# Questions for a binder of a TraK domain-containing protein

The target is a TraK domain-containing protein from Enterobacteriaceae.

Target sequence: RHWETAQAYEKLLIALNRAVLTDTIPDGYGEGKPLADGINVPGGFSATPQKAWSGDKLRVDSYELRNANTWGVALREQDFWKPGVRAVMFDSNAQTLMGGGRLTVTVIRENGEGTDGQR

Starting binder sequence: DDDEYRSFALHYPTEDDDLIVVRLRYEVFREDDDDDDDDDDDGDWLVRIYISINEDEEDWDVDVYRAPSLAEAHEIALDALREALRRAIEEAEQ

Every structure and every outcome below was computed, the outcomes from scores of the modelled interface, and none was measured at the bench.

## P13R

The starting design is the first incumbent. After P13R, in the binder's first strand, how well does this binder bind?

Prediction: probably less well than before.

In the incumbent, the binder's P13 lies snugly against the target's R86. The arginine that replaces it makes only slight contact with the target's R86 and W81. Two neighbours on the binder's second strand also let go: L19 no longer rests on the target's W81, nor R25 on the target's N93. One plausible reason is charge, since the mutation sets a positive side chain near the target's own arginine. The starting design remains the incumbent.

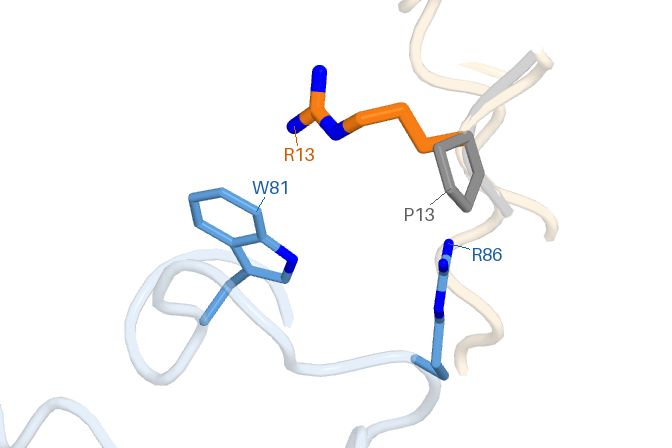
Close-up of P13R, with the old side chain in gray, the new one in orange, and the target's W81 and R86 in blue. Here and below, any dashes link polar atoms that lie close in one sampled model; the text goes by what most predictions agree on, which may be fewer bonds.

## R25V and E75I

Following R25V and E75I, how does the binder compare with the incumbent in its binding to the target?

Prediction: it binds far worse than the reference.

R25 sits on the binder's second strand and covers the target's N93. E75 sits on the binder's helix, where it both touches the target's R18 and forms a salt bridge with it. With the two mutations together, the model no longer settles on a reliable placement, so the new contacts cannot be read. What can be said is that isoleucine has no charge to offer the target's R18, which may be part of the loss. How much belongs to R25V is unknown. Neither mutation is kept.

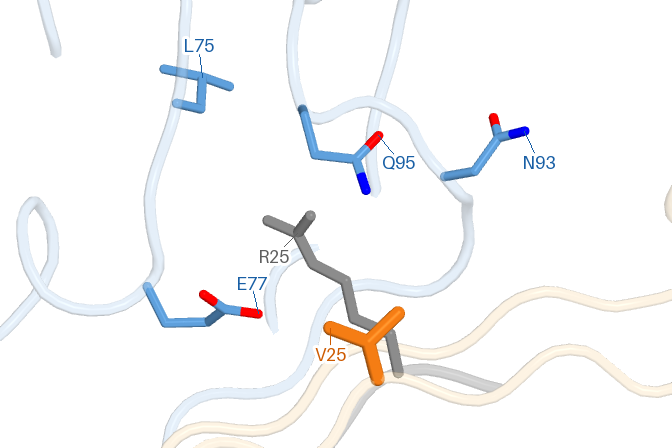
Close-up of R25V, with the target's L75, E77, N93 and Q95.

## P13F, Y26W and E27R

Would P13F, Y26W and E27R likely compromise the hold of the binder on the target?

Prediction: yes, likely compromising it severely.

Here P13 becomes a large aromatic residue, and two residues on the binder's second strand change with it. F13 touches the target's R86 only lightly, where the proline had lain close. Y26 had slight contact with the target's L21 and N93, and W26 keeps only the first. E27 had brushed the target's N93, and R27 finds no lasting partner. Nearby, the binder's H11 loses the target's R86, L19 loses W81 and R25 loses N93. The damage probably reflects this broad loosening, but three mutations came together and none can be singled out. The incumbent is unchanged.

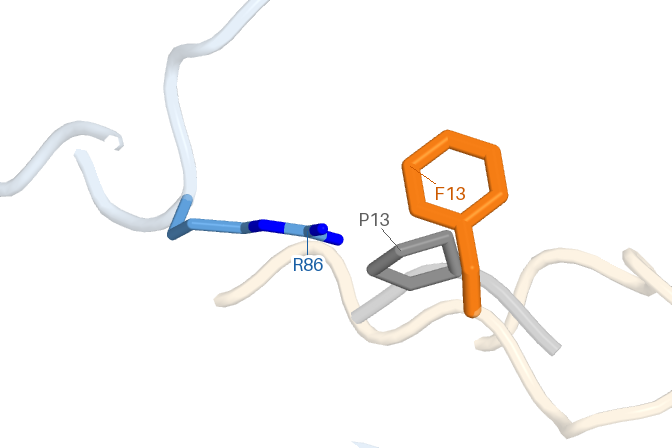
Close-up of P13F, with the target's R86.

## Y12D

Evaluate how Y12D, on the binder's first strand, affects this binder compared with the incumbent.

Prediction: it probably underperforms the reference.

Y12 lays its ring against the target's A6 and Y9. D12 abandons both and has only faint contact with the target's R86. The rest of the strand loosens too: the binder's S7 no longer packs against the target's F90, nor H11 against R86, and E15 leaves H2. One new hydrogen bond, from the binder's R23 to the target's Q78, does not make up for this in the prediction. A likely reason is that a small, charged side chain cannot replace the broad aromatic surface that met the target's Y9. Y12 stays.

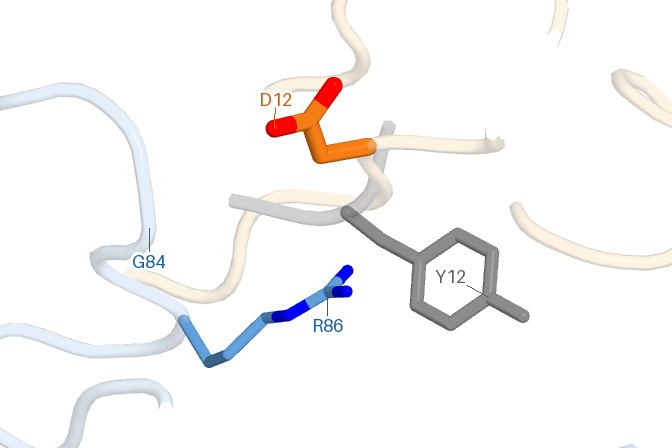
Close-up of Y12D, with the old binder laid onto the new pose and the target's G84 and R86 shown.

## E75D and L78Q

True or false: E75D and L78Q would boost the binder's affinity for the target.

Prediction: false; affinity goes down, and by a large margin.

Both residues are on the binder's helix. D75 keeps the salt bridge with the target's R18 but, being shorter, no longer packs against it. L78 had rested on the target's N17, R18 and L21; Q78 exchanges that for a hydrogen bond to N17. The binder's F8, across on the first strand, also loses the target's L21. The probable cost is greasy contact given up for polar contact, though the pair was tried together and the shares cannot be divided. The starting design is still the one to beat.

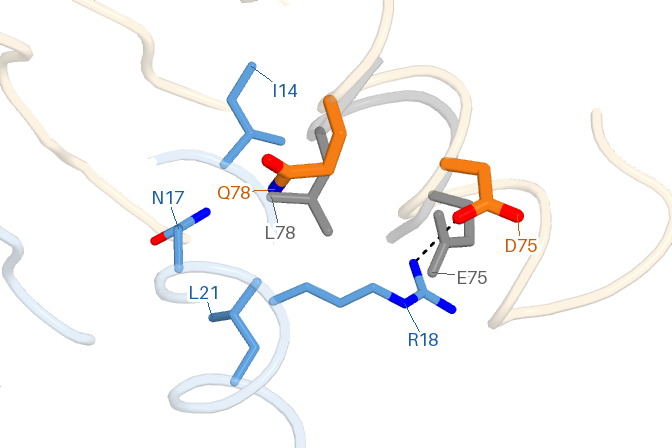
Close-up of L78Q and E75D, with the target's I14, N17, R18 and L21.

## L78E and R82K

After L78E and R82K, how well does this binder bind?

Prediction: probably far less well than before.

The helix is tested again. L78 supplies the greasy contact just described, while R82 packs on the target's E10 and I14 and forms a salt bridge with E10. The mutant has no dependable predicted placement, so it shows no new contacts to compare. Lysine keeps the positive charge of arginine, whereas L78E puts a charge where a greasy side chain had been. That makes L78E the more suspect of the two, but this mutant does not separate them. Both are dropped.

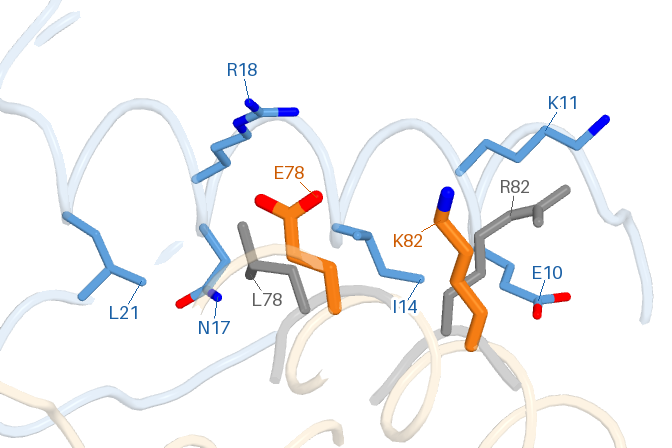
Close-up of L78E and R82K, with the target's E10, K11, I14, N17, R18 and L21.

## Y5E, F8M and E15D

Following Y5E, F8M and E15D, how does the binder compare with the incumbent in its binding to the target?

Prediction: it binds better than the reference.

The contacts do not explain why. E5, near the start of the first strand, covers the target's S92 and N93 just as Y5 did. M8 keeps the target's M89 but gives up N17 and L21, while its backbone gains a hydrogen bond to the target's E77. D15, in the loop after the strand, loses E15's contact with the target's H2. On the helix, the binder's L78 leaves the target's N17, and the binder's R86 loses its salt bridge with the target's E10. The gain belongs to the three mutations as a set. All three are carried forward, and this mutant is the new incumbent.

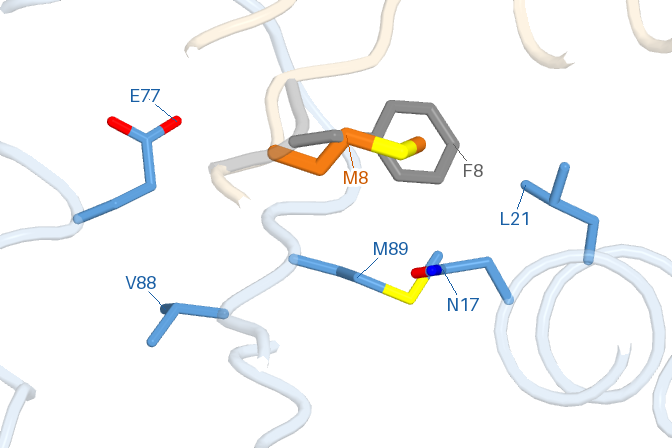
Close-up of F8M, with the target's N17, L21, E77, V88 and M89.

## M8K and E57F

Would M8K and E57F likely compromise the hold of the binder on the target?

Prediction: yes, likely compromising it badly.

K8 still reaches the target's M89 and touches N17 as well, but the backbone hydrogen bond from position 8 to the target's E77 is gone. In a binder loop, E57 had formed a salt bridge with the target's R76, and F57 makes no lasting contact at all. Losing an opposite-charge pairing is a reasonable part of the explanation. So is placing a charged lysine beside the greasy M89, and the two cannot be told apart here. The incumbent keeps M8 and E57.

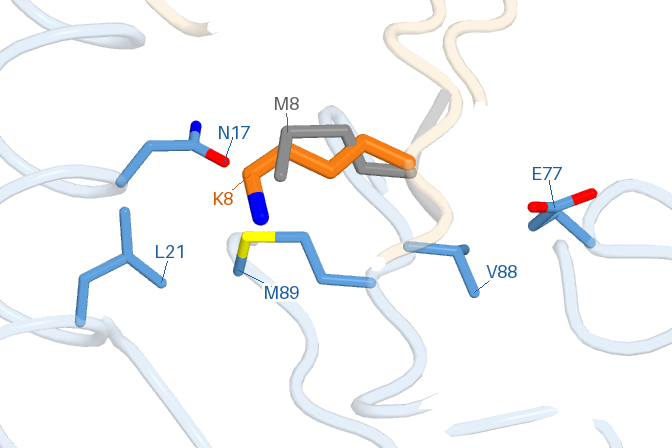
Close-up of M8K, with the target's N17, L21, E77, V88 and M89.

## R6E, S7A and E55H

Evaluate how R6E, S7A and E55H affect this binder compared with the incumbent.

Prediction: it probably underperforms the reference by a wide margin.

R6, on the first strand, packs against the target's L21 and D91. S7 beside it hydrogen-bonds to the target's E77, pairs backbone to backbone with F90 and packs on F90. E55, in a loop, has no steady contact with the target. The mutant's placement cannot be trusted, so its contacts say nothing. Charge offers one inference: R6E would bring a negative side chain towards the target's negative D91. The separate effects of S7A and E55H remain unknown. None of the three is kept.

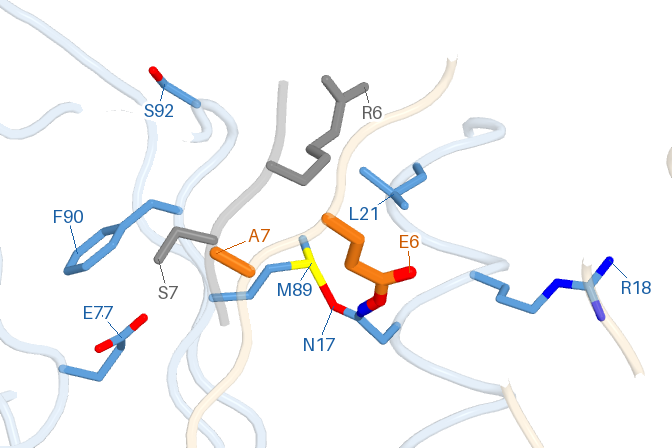
Close-up of S7A and R6E, with the target's N17, R18, L21, E77, M89, F90 and S92.

## P13I

True or false: P13I would boost the binder's affinity for the target.

Prediction: false; affinity goes down.

This mutation stands alone, and it tests a greasy side chain at position 13. I13 has only glancing contact with the target's W81 and R86, where P13 had packed on R86. Elsewhere there are gains: the binder's M8 reaches the target's N17, and R25 forms a salt bridge with E77. They are not enough in the prediction. Arginine, phenylalanine and isoleucine all lose the close fit against the target's R86, so that shared loss is the likeliest reason. Proline stays at 13.

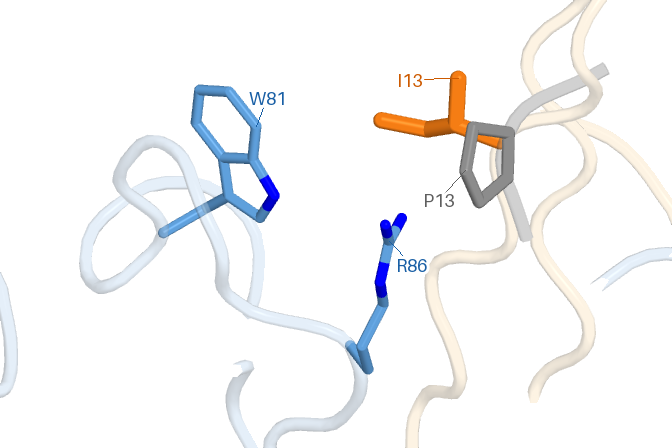
Close-up of P13I, with the target's W81 and R86.

## M8F and L85M

After M8F and L85M, how well does this binder bind?

Prediction: probably about as well as before.

F8 restores the starting residue and again packs on the target's N17, L21 and M89, at the price of the backbone hydrogen bond to E77. On the helix, M85 rests on the target's E10 just as L85 did. The binder's E5 gains a backbone pairing with the target's S92, and R25 gains a salt bridge with E77. These extra contacts bring no predicted advantage, and the contacts do not say why. Both greasy side chains seem tolerable at position 8, with the caution that L85M came along. The incumbent keeps M8 and L85.

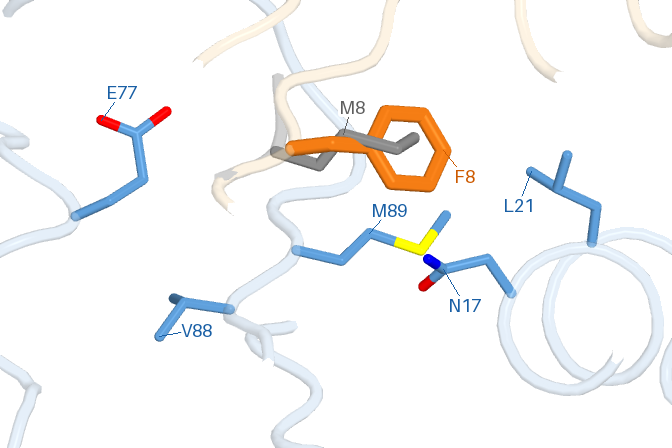
Close-up of M8F, with the target's N17, L21, E77, V88 and M89.

## A73G

Following A73G, on the binder's helix, how does the binder compare with the incumbent in its binding to the target?

Prediction: it binds better than the reference.

Neither A73 nor G73 has a steady contact with the target, so the interface offers no explanation. Glycine usually makes a helix more flexible, which is not an obvious advantage. The result is best taken as a prediction without a known cause. G73 is carried forward in the new incumbent.

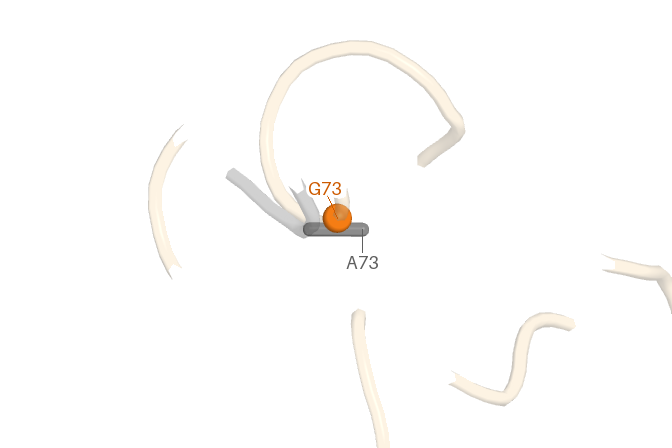
Close-up of A73G, where no target residue is close enough to be drawn.

## H11W and S69E

Would H11W and S69E likely compromise the hold of the binder on the target?

Prediction: unlikely; the hold would probably tighten.

H11, on the first strand, packs on the target's W81 and R86 and pairs with R86 through the backbone. W11 keeps all of that and spreads further, over the target's E77, Q78, V85, A87 and V88. The broad aromatic surface of tryptophan probably suits this patch. The binder's I89 also comes to rest on the target's E10, though E57 now lies close to E77, a pairing of like charges. E69, in a loop, touches nothing on the target, as S69 did before it. The contacts point to W11, but the two mutations were not tried apart. Both are carried forward, giving a new incumbent.

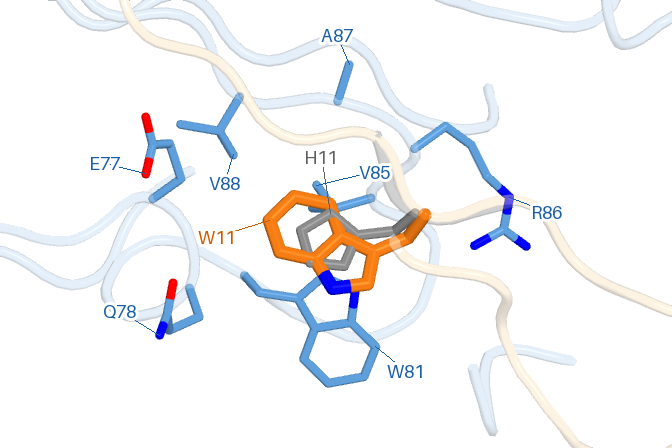
Close-up of H11W, with the target's E77, Q78, W81, V85, R86, A87 and V88.

## R6K and L10P

Evaluate how R6K and L10P affect this binder compared with the incumbent.

Prediction: it probably underperforms the reference by a large margin.

Both mutations are on the first strand, where R6 packs on the target's L21 and D91, and L10 on A87. The model gives no trustworthy placement for the mutant, so the fate of those contacts is unknown. R6K preserves the positive charge, while proline is generally a poor fit in the middle of a strand. That casts more suspicion on L10P, without proving it. R6 and L10 stay.

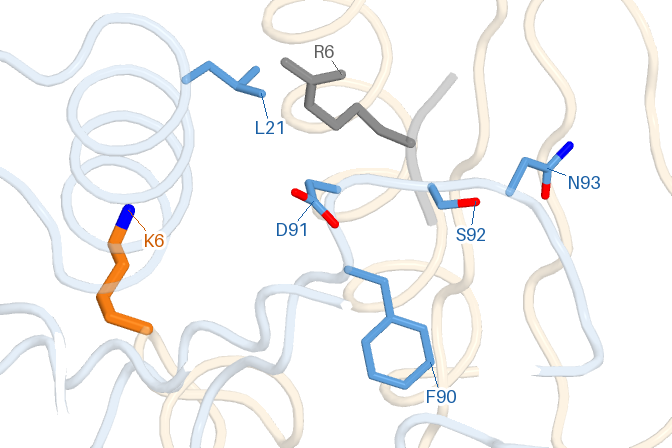
Close-up of R6K, with the variant laid onto the earlier design's pose and the target's L21, F90, D91, S92 and N93 shown.

## Y12L, Y26W and L81F

True or false: Y12L, Y26W and L81F would boost the binder's affinity for the target.

Prediction: false; affinity drops sharply.

In this incumbent, Y12 packs on the target's Y9 and E10. L12 keeps Y9 and loses E10. W26 improves on Y26's light touch by packing on the target's L21, and F81 holds I14 as L81 did. Other gains appear: the binder's S7 meets the target's N93, L10 meets L13 and R82 meets E10. Against them, P13 leaves the target's Y9, and the backbones of T14 and D18 both lose hydrogen bonds to R119. Leucine's smaller, non-aromatic surface may be part of the problem, but the three mutations cannot be separated. The incumbent is unchanged.

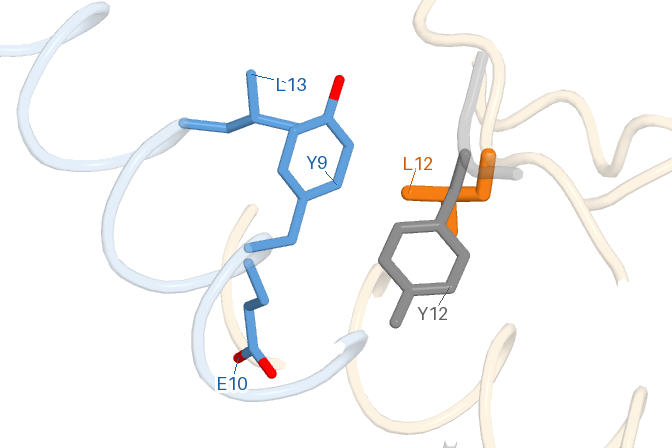
Close-up of Y12L, with the target's Y9, E10 and L13.

## E5L and Y12F

After E5L and Y12F, how well does this binder bind?

Prediction: probably about as well as before.

L5 still covers the target's S92 and N93 and adds a backbone pairing with S92. F12 packs on the target's Y9 and E10, exactly as Y12 does. The binder's L10 gains contact with the target's L13, while R25 lets go of N93. Since phenylalanine is tyrosine without the hydroxyl, the aromatic ring probably matters more at position 12 than that polar group. Because the mutations came as a pair, a small gain from one could hide a small loss from the other. The incumbent keeps E5 and Y12.

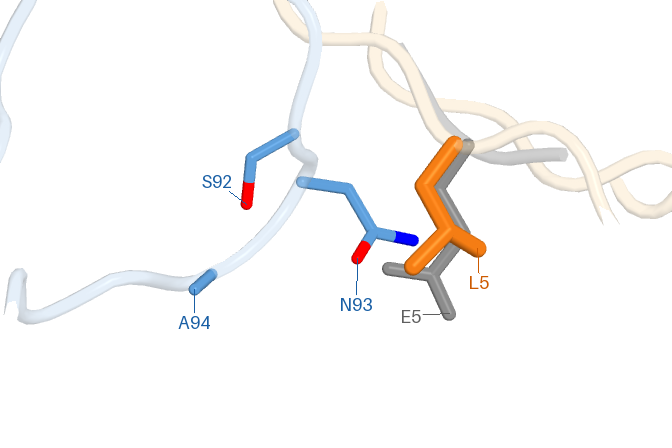
Close-up of E5L, with the target's S92, N93 and A94.

## Y12H

Following Y12H, how does the binder compare with the incumbent in its binding to the target?

Prediction: it binds worse than the reference.

H12 still packs on the target's Y9 but no longer on E10. The binder's W11 gives up its packing on the target's R86, P13 leaves Y9, and the backbone of T14 loses its hydrogen bond to R119. Histidine is aromatic, but it is smaller and more polar than tyrosine, which probably makes it a weaker cover for this spot. Y12 stays.

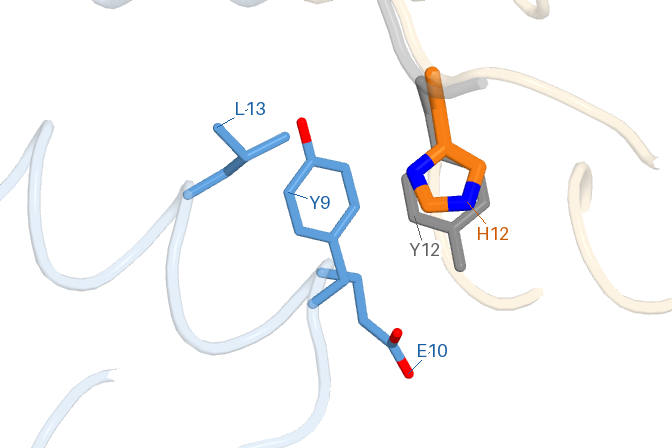
Close-up of Y12H, with the target's Y9, E10 and L13.

## The overall best

The best design is the incumbent that came out of H11W and S69E. It carries Y5E, F8M, E15D, A73G, H11W and S69E, and is predicted to bind far better than the starting design.

Final binder sequence: DDDEERSMALWYPTDDDDLIVVRLRYEVFREDDDDDDDDDDDGDWLVRIYISINEDEEDWDVDVYRAPELAEGHEIALDALREALRRAIEEAEQ

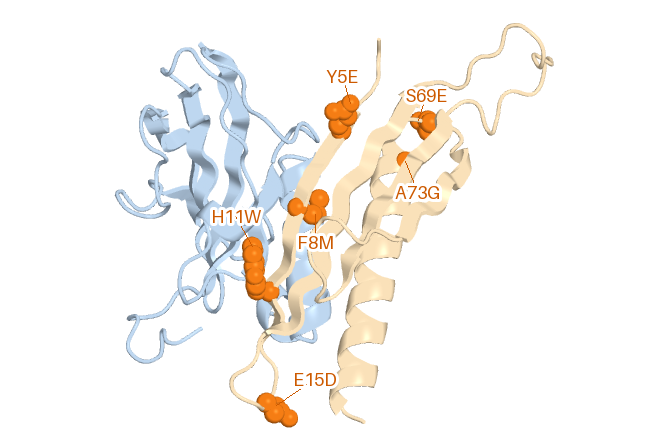
The whole final complex, with the target in pale blue, the binder in pale orange, and the side chains that differ from the start as orange spheres.

## What this target wants from a binder

The predictions favor a binder whose first strand pairs with the target's strand from R86 to F90, while its helix lies along the target's helix from Y9 to L21.

On the strand, position 11 is the place for a broad aromatic side chain. Tryptophan covers the most target surface there, though its gain was shared with S69E. Position 12 favors a large aromatic ring: aspartate and histidine each do worse alone, leucine fails in company, and phenylalanine appears to serve as well as tyrosine. Position 13 favors proline, as every replacement tried gives up close contact with the target's R86. Position 8 accepts methionine or phenylalanine, and lysine looks risky. Position 5 seems tolerant, with glutamate and leucine faring alike in the mutants tried.

On the helix, the predictions favor a greasy residue at 78, over the target's N17, R18 and L21, and a negative one at 75, facing R18. Polar or charged replacements at 78 coincide with large losses, always alongside a second mutation. Keeping R6 near the target's D91 and E57 near R76 also looks prudent, although neither was tested alone.

The things to avoid are small or charged side chains at 12, any casual replacement of P13, and proline at 10, the last with less certainty. A73G is a reminder that a predicted gain can come from a residue that never touches the target, and that its cause may stay unknown.